Shaping a minibinder for a cyanobacterial plasmid stabilization protein

A binder at this site must cover greasy side chains without stranding the charged groups that lie among them. The target, a plasmid stabilization system protein from Cyanobacteriota, presents helices, loops and a strand in which leucines and isoleucines are interspersed with aspartates, glutamates and lysines.

Target sequence: MKVNLGKSLSEELLKMTYKIKISEEAELDLDDAYQWYESQVNQLGSELIRVVDQNLALIQQNPLAYPIIYNNVRRKLLPRFPYGLFYVIHDDIIFILAFFHVKRDPQQWKKRF

Starting binder, 85 residues: MSKKIKKIKIKLDAAELSPDPEDPNYVRVKFFFRARVLKKKGRLRFLSIEGPPILIPIEELTKKEVLKKIDEASKEIIKKEVEEE

Predicted complex (target, then binder):
């Protein structure tokens, strides 16, 4: 046992096997939501984005945990905000494709995919 | 912080470790970061940033040293993003 990497650190690095890439369209979705909430209440858009960051980490930890809702597209619903993160998994990359309000018409968002 | 940047946050997304083919006393480490940039004007951006591979001696491959390397890489990325404004 020459060098113990700090077993928990090595395990944490191994758990980080998926990279997250956010599409330009999803980036625009996130910015639109950020701007809207921030215009309603100061700091509320910042709170939205903090919750998004937390849920991206949850997807990264267990990308298969959340349901397929269309073809190979999965959706994770956010707590506290009525939005979902829409993503696919390709090899070691999680592609965030969209960030839509839960009431958005499925015929409209399915065109994105 | 830049006059144009309201907030920047960077997070380590992944790391790839491999043995160095040239010297078995070294490990090659490549860090992948995700950065979120909010400018005072302009839209919210999410960036994927790949750090250059680094060599770490196996005997220095400790939690403390790896965290130090991550912090150093993060600060360099933030510096570049601020300066490119």

All structures and binding effects here are model predictions, and experiments might show otherwise. Each mutant is made from, and compared with, the best design so far, called the reference. Residues belong to the binder unless marked as the target's.

We begin with F46H, L61T and V66I. In strand 3, F46 rests against target I22 and L30 while its backbone hydrogen-bonds to target E27. Helical V66 touches target L9, and loop residue L61 has no regular partner. The mutant is far inferior by the score and cannot be placed reliably on the target. Polar histidine may suit that greasy patch poorly, though no mutation is tested alone.

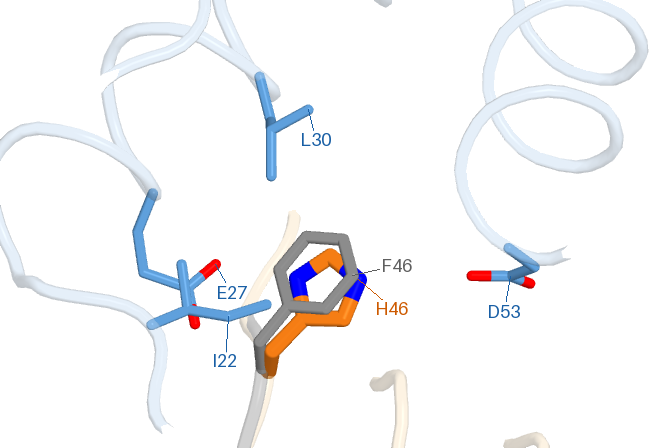
F46H near target I22, E27 and L30, with the old side chain gray, the new one orange and target residues blue. These views use one predicted model apiece and draw its polar contacts as dashes; the text follows the consensus of the predictions, so the two can differ.

A15V enlarges a strand 1 alanine that only grazes target L13 and M16. Predicted binding is essentially unchanged, so the reference stays. Valine does reach target L13, and K63 gains a salt bridge to target E12, but these contacts bring no clear benefit.

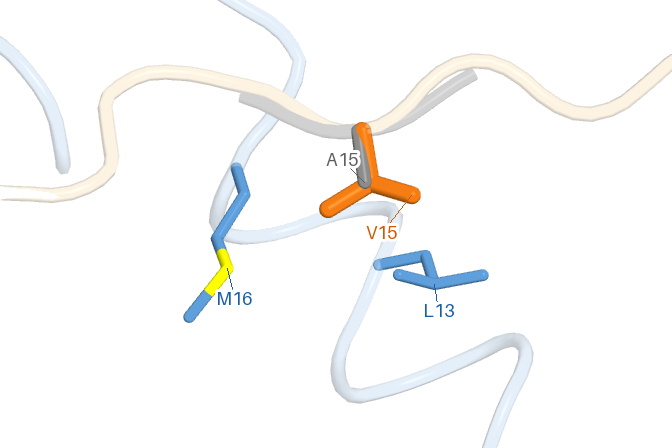
A15V beside target L13 and M16.

R34M, R36K and S48Q come together. In strand 2, R34 lies against target I20, while R36 touches target I49 and pairs with target D53. S48, in strand 3, skims target I20 and K21. The modelled interaction gets weaker. M34 adds contact with target I22, and K36 keeps the salt bridge but leaves target I49, hinting that arginine supplies useful packing as well as charge.

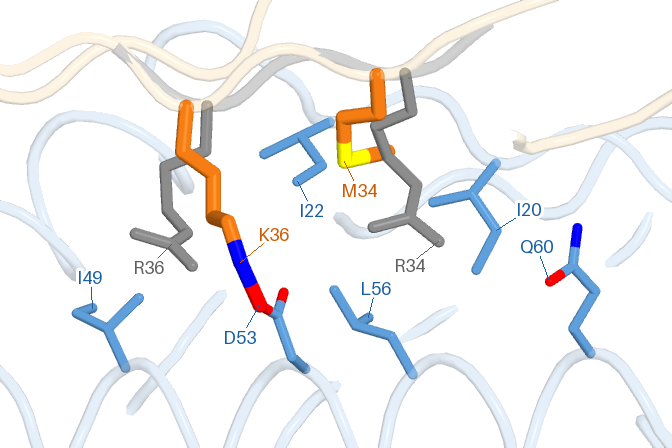
R34M and R36K with target I20, I22, I49 and D53.

E16W replaces a strand 1 glutamate that pairs with target K19 but sits near the like charge of target D92. This is expected to hurt binding. Tryptophan leans on target K19 and hydrogen-bonds to the backbone of target T17, which perhaps fails to repay the lost salt bridge.

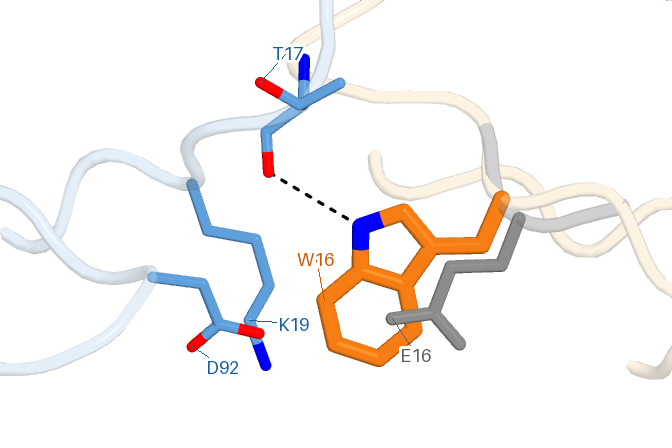
E16W among target T17, K19 and D92.

Next are D13T, R45N and T62V. D13, in strand 1, hydrogen-bonds to target Q60 and the backbone of target I20. R45, in strand 3, forms a salt bridge with target E27, and loop residue T62 brushes target L5 and L9. The set is predicted to diminish binding greatly. No dependable complex emerges, so disruption of those polar links is only a plausible explanation.

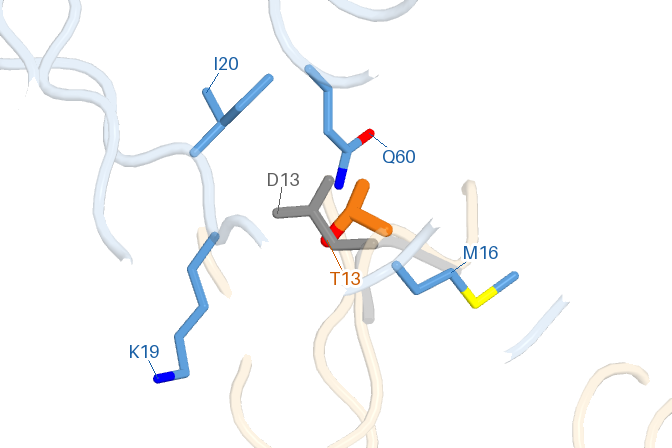
D13T near target K19, I20 and Q60.

F32M, I58L and E59V alter a strand 2 ring resting on target K19 and two loop residues, of which only E59 regularly meets the target, at K2. This mutant is expected to be a weaker binder. Methionine still touches target K19, but V59 loses its partner and R43 loses a salt bridge to target E24. Any of these changes could contribute.

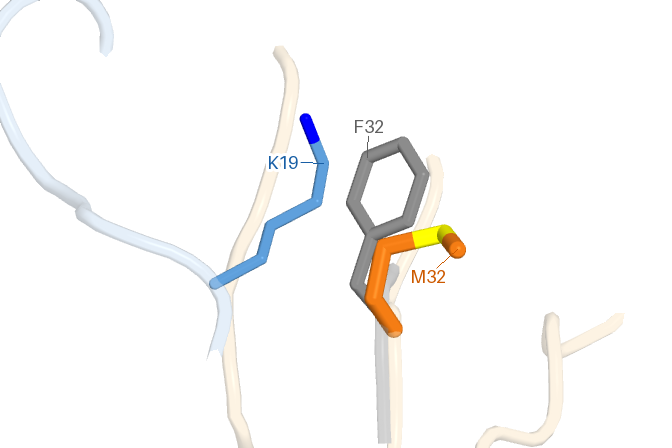
F32M beside target K19.

K11F changes a strand 1 lysine that has no lasting contact with the target. The modelled interaction gets stronger, and this mutant becomes the reference. Phenylalanine settles against target D53, while D13 gains contact with target K19 and L44 with target L30, although the backbone of D13 loses its bond to target Q60. Lysine might seem the natural neighbour for aspartate, but a ring apparently offers steadier packing here.

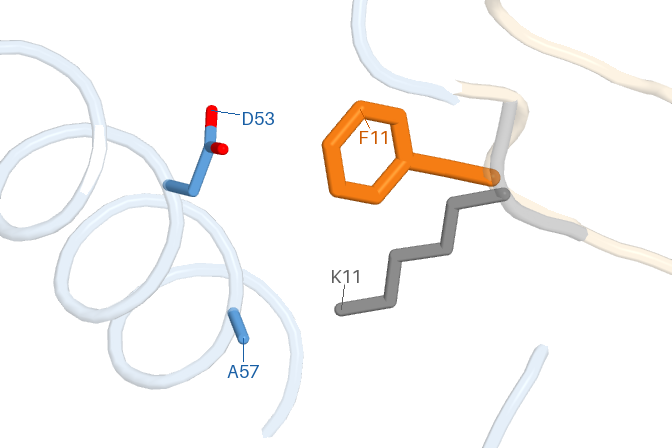
K11F near target D53 and A57.

With F11 in place come L17F, R34E and K63R. L17, in strand 1, touches target L13, R34 meets target I20, and helical K63 skims target L9 and E12. By the score this mutant is far inferior, with no trustworthy binding geometry. Reversing the charge at position 34 or crowding position 17 could be responsible.

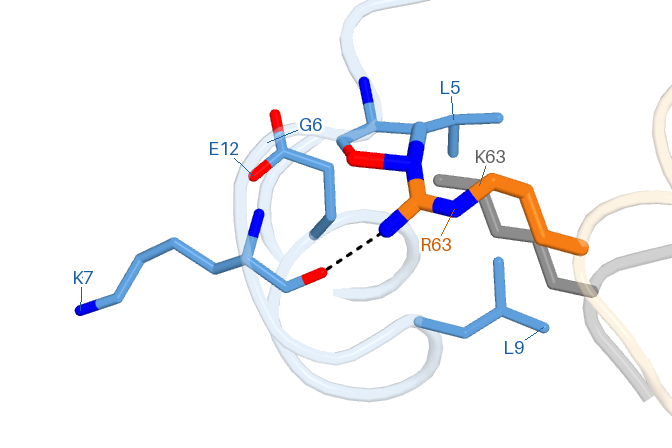
K63R near target L5, L9 and E12.

L12M, D13S and E60G affect the strand 1 contact of L12 with target M16, the hydrogen bonds of D13 to target I20 and Q60, and an unpartnered loop glutamate. They are expected to hurt binding severely, and the binder's placement becomes uncertain. Serine, like threonine earlier, may be too short to reproduce aspartate's bonds, though neither is tested alone.

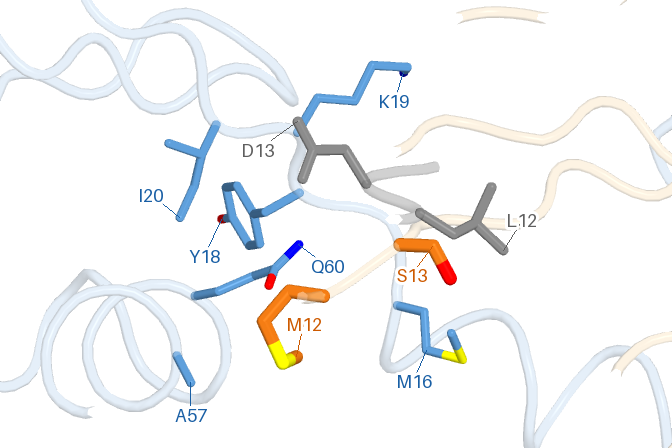
D13S and L12M with target M16, K19, I20 and Q60.

D13N, F32Y and L44I are all conservative. D13 bonds to target I20 and Q60, F32 touches target K19, and L44, in strand 3, nestles among target L30, D31 and I49. Together they are predicted to diminish binding. Asparagine preserves the hydrogen bonds, consistent with shape mattering at position 13, and tyrosine still meets target K19. However, I44 misses target L30 and E16 loses its salt bridge, leaving several possible causes.

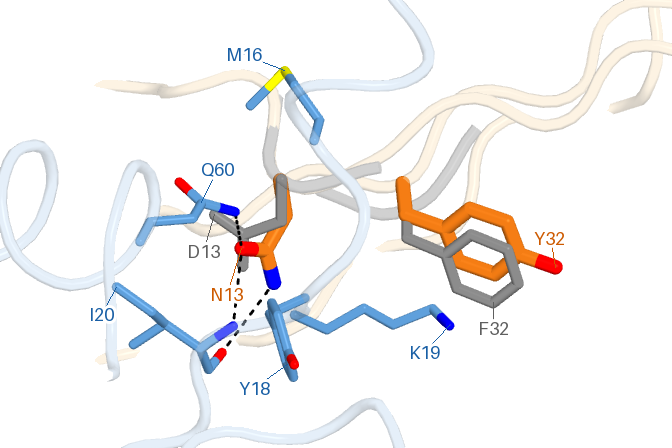
D13N and F32Y with target K19, I20 and Q60.

E50D shortens a strand 3 glutamate that does not consistently touch the target. The mutant is level by the score and is not kept. Aspartate also finds no partner, which probably explains the indifference.

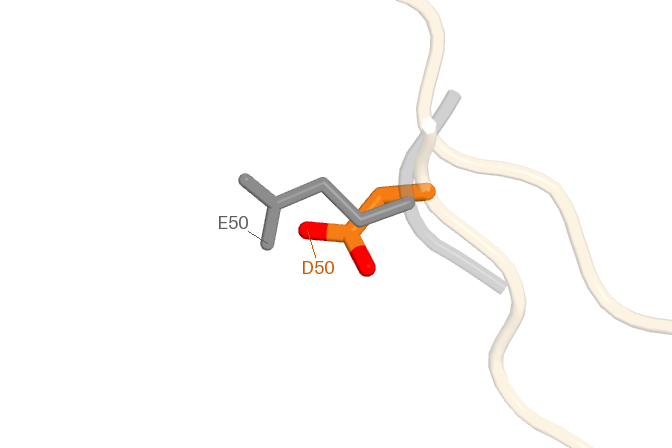
E50D, with no target residue close enough to draw.

R43K swaps a loop arginine lying against target L28 and D31. The modelled interaction stays about the same, and arginine is retained. Lysine forms a salt bridge with target D31, and the backbone of G42 bonds to target Q35, possibly offsetting the lost packing.

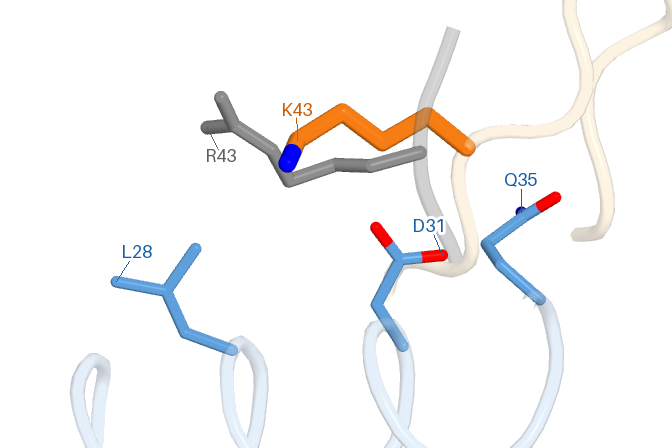
R43K among target L28, D31 and Q35.

F32I, on its own, replaces the ring that rests on target K19. The result is expected to be a weaker binder. Isoleucine touches the same lysine, so the contacts alone do not explain this. A flat ring may simply fit the lysine's hydrocarbon stem better.

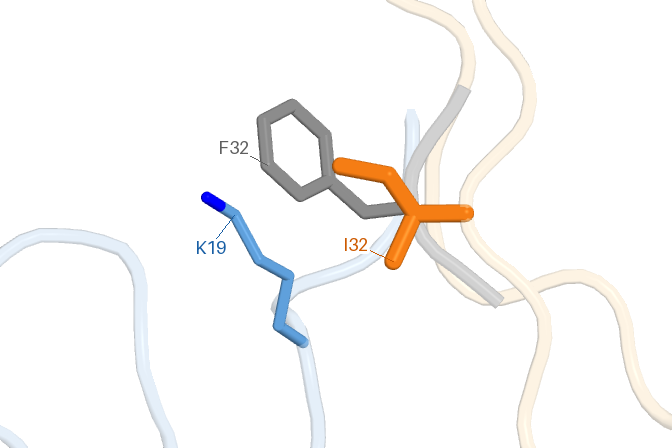
F32I beside target K19.

A15V returns with I49Q in strand 3 and V82I in the helix. A15 grazes target L13 and M16, while the other two positions lack regular target partners. The combination is predicted to boost binding and becomes the reference. V15 reaches target L13, L17 gains target L9 and F32 gains target K21, while E16 loses both its salt bridge and its like-charge neighbour. Since A15V alone was neutral in the starting design, the gain may depend on its companions or on F11.

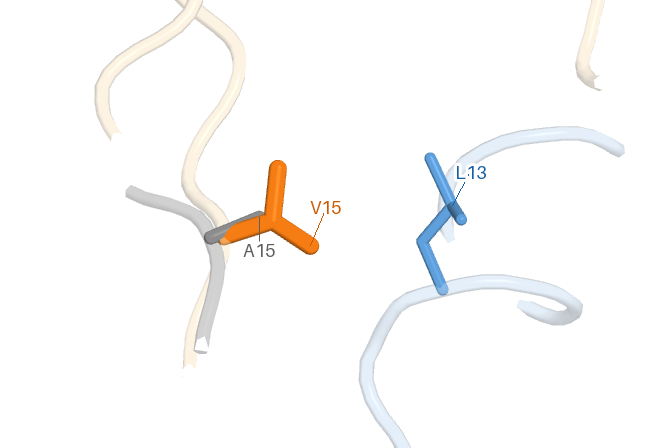
A15V beside target L13.

L12R, F32W and R45H change residues that meet, respectively, target M16, target K19 and K21, and target E27. The modelled interaction weakens. Tryptophan keeps both lysine contacts, but R12 loses target M16 and H45 only brushes target E27. Lost hydrophobic packing and the missing salt bridge are both likely costs.

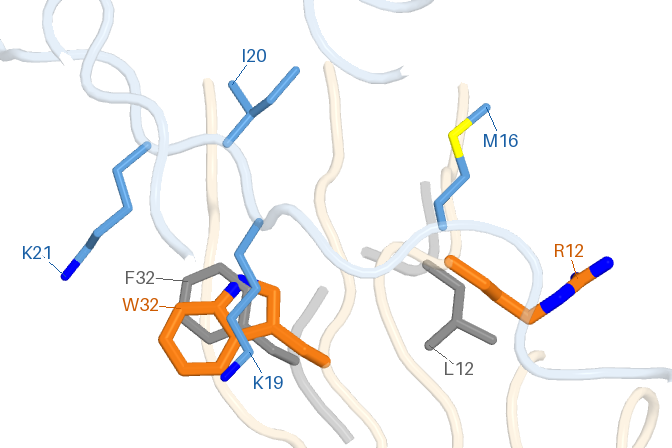
F32W and L12R with target M16, K19 and K21.

F11D, R34K and F46L replace the ring against target D53, the arginine on target I20, and the ring among target I22, E27 and L30. This mutant is expected to be a much weaker binder, and no reliable arrangement is found. D11 may repel target D53, and leucine may underfill the space at position 46, but the effects cannot be separated.

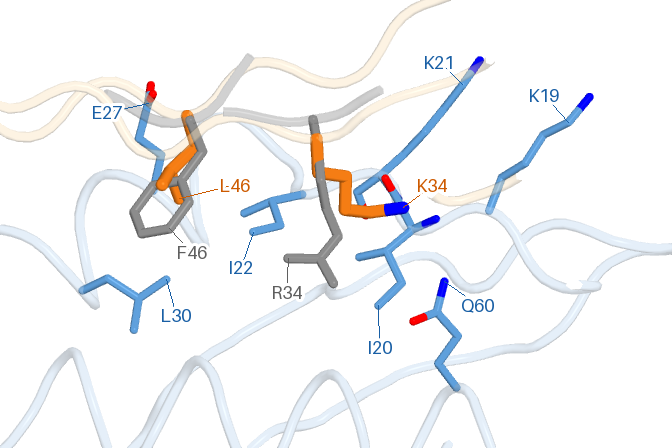
F46L and R34K, laid onto the reference's pose, near target I20, I22, E27 and L30.

The best design overall carries K11F, A15V, I49Q and V82I. It is far superior to the start by the score, and its interface is predicted with confidence.

Final sequence: MSKKIKKIKIFLDAVELSPDPEDPNYVRVKFFFRARVLKKKGRLRFLSQEGPPILIPIEELTKKEVLKKIDEASKEIIKKEIEEE

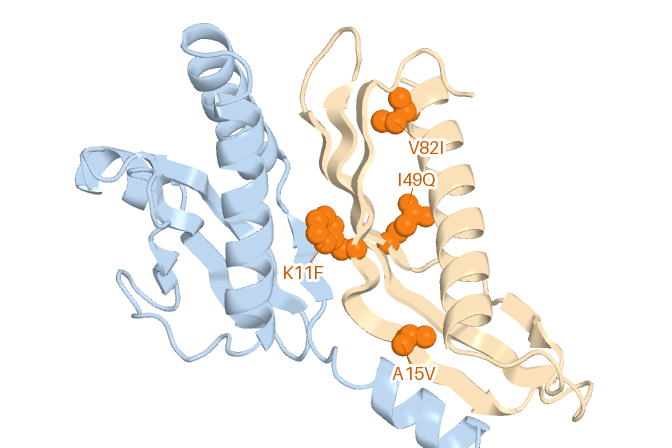
The whole final complex, with the target pale blue, the binder pale orange and side chains that differ from the start as orange spheres.

The predictions favor a binder whose strands combine close packing with well-placed polar groups. Phenylalanine has the most direct support, at position 11 against target D53 and at position 32 against target K19. Evidence from combined mutations also favors F46 on target I22 and L30, leucines at 12 and 44, D13 bonding to target I20 and Q60, R34 on target I20, and arginines at 36 and 45 paired with target D53 and E27. Valine at 15 covers target L13 and is favored in company with Q49 and I82, while position 43 accepts arginine or lysine. The predictions argue against replacing the phenylalanines, shortening residue 13, putting tryptophan at 16, or introducing acids at 11 or 34.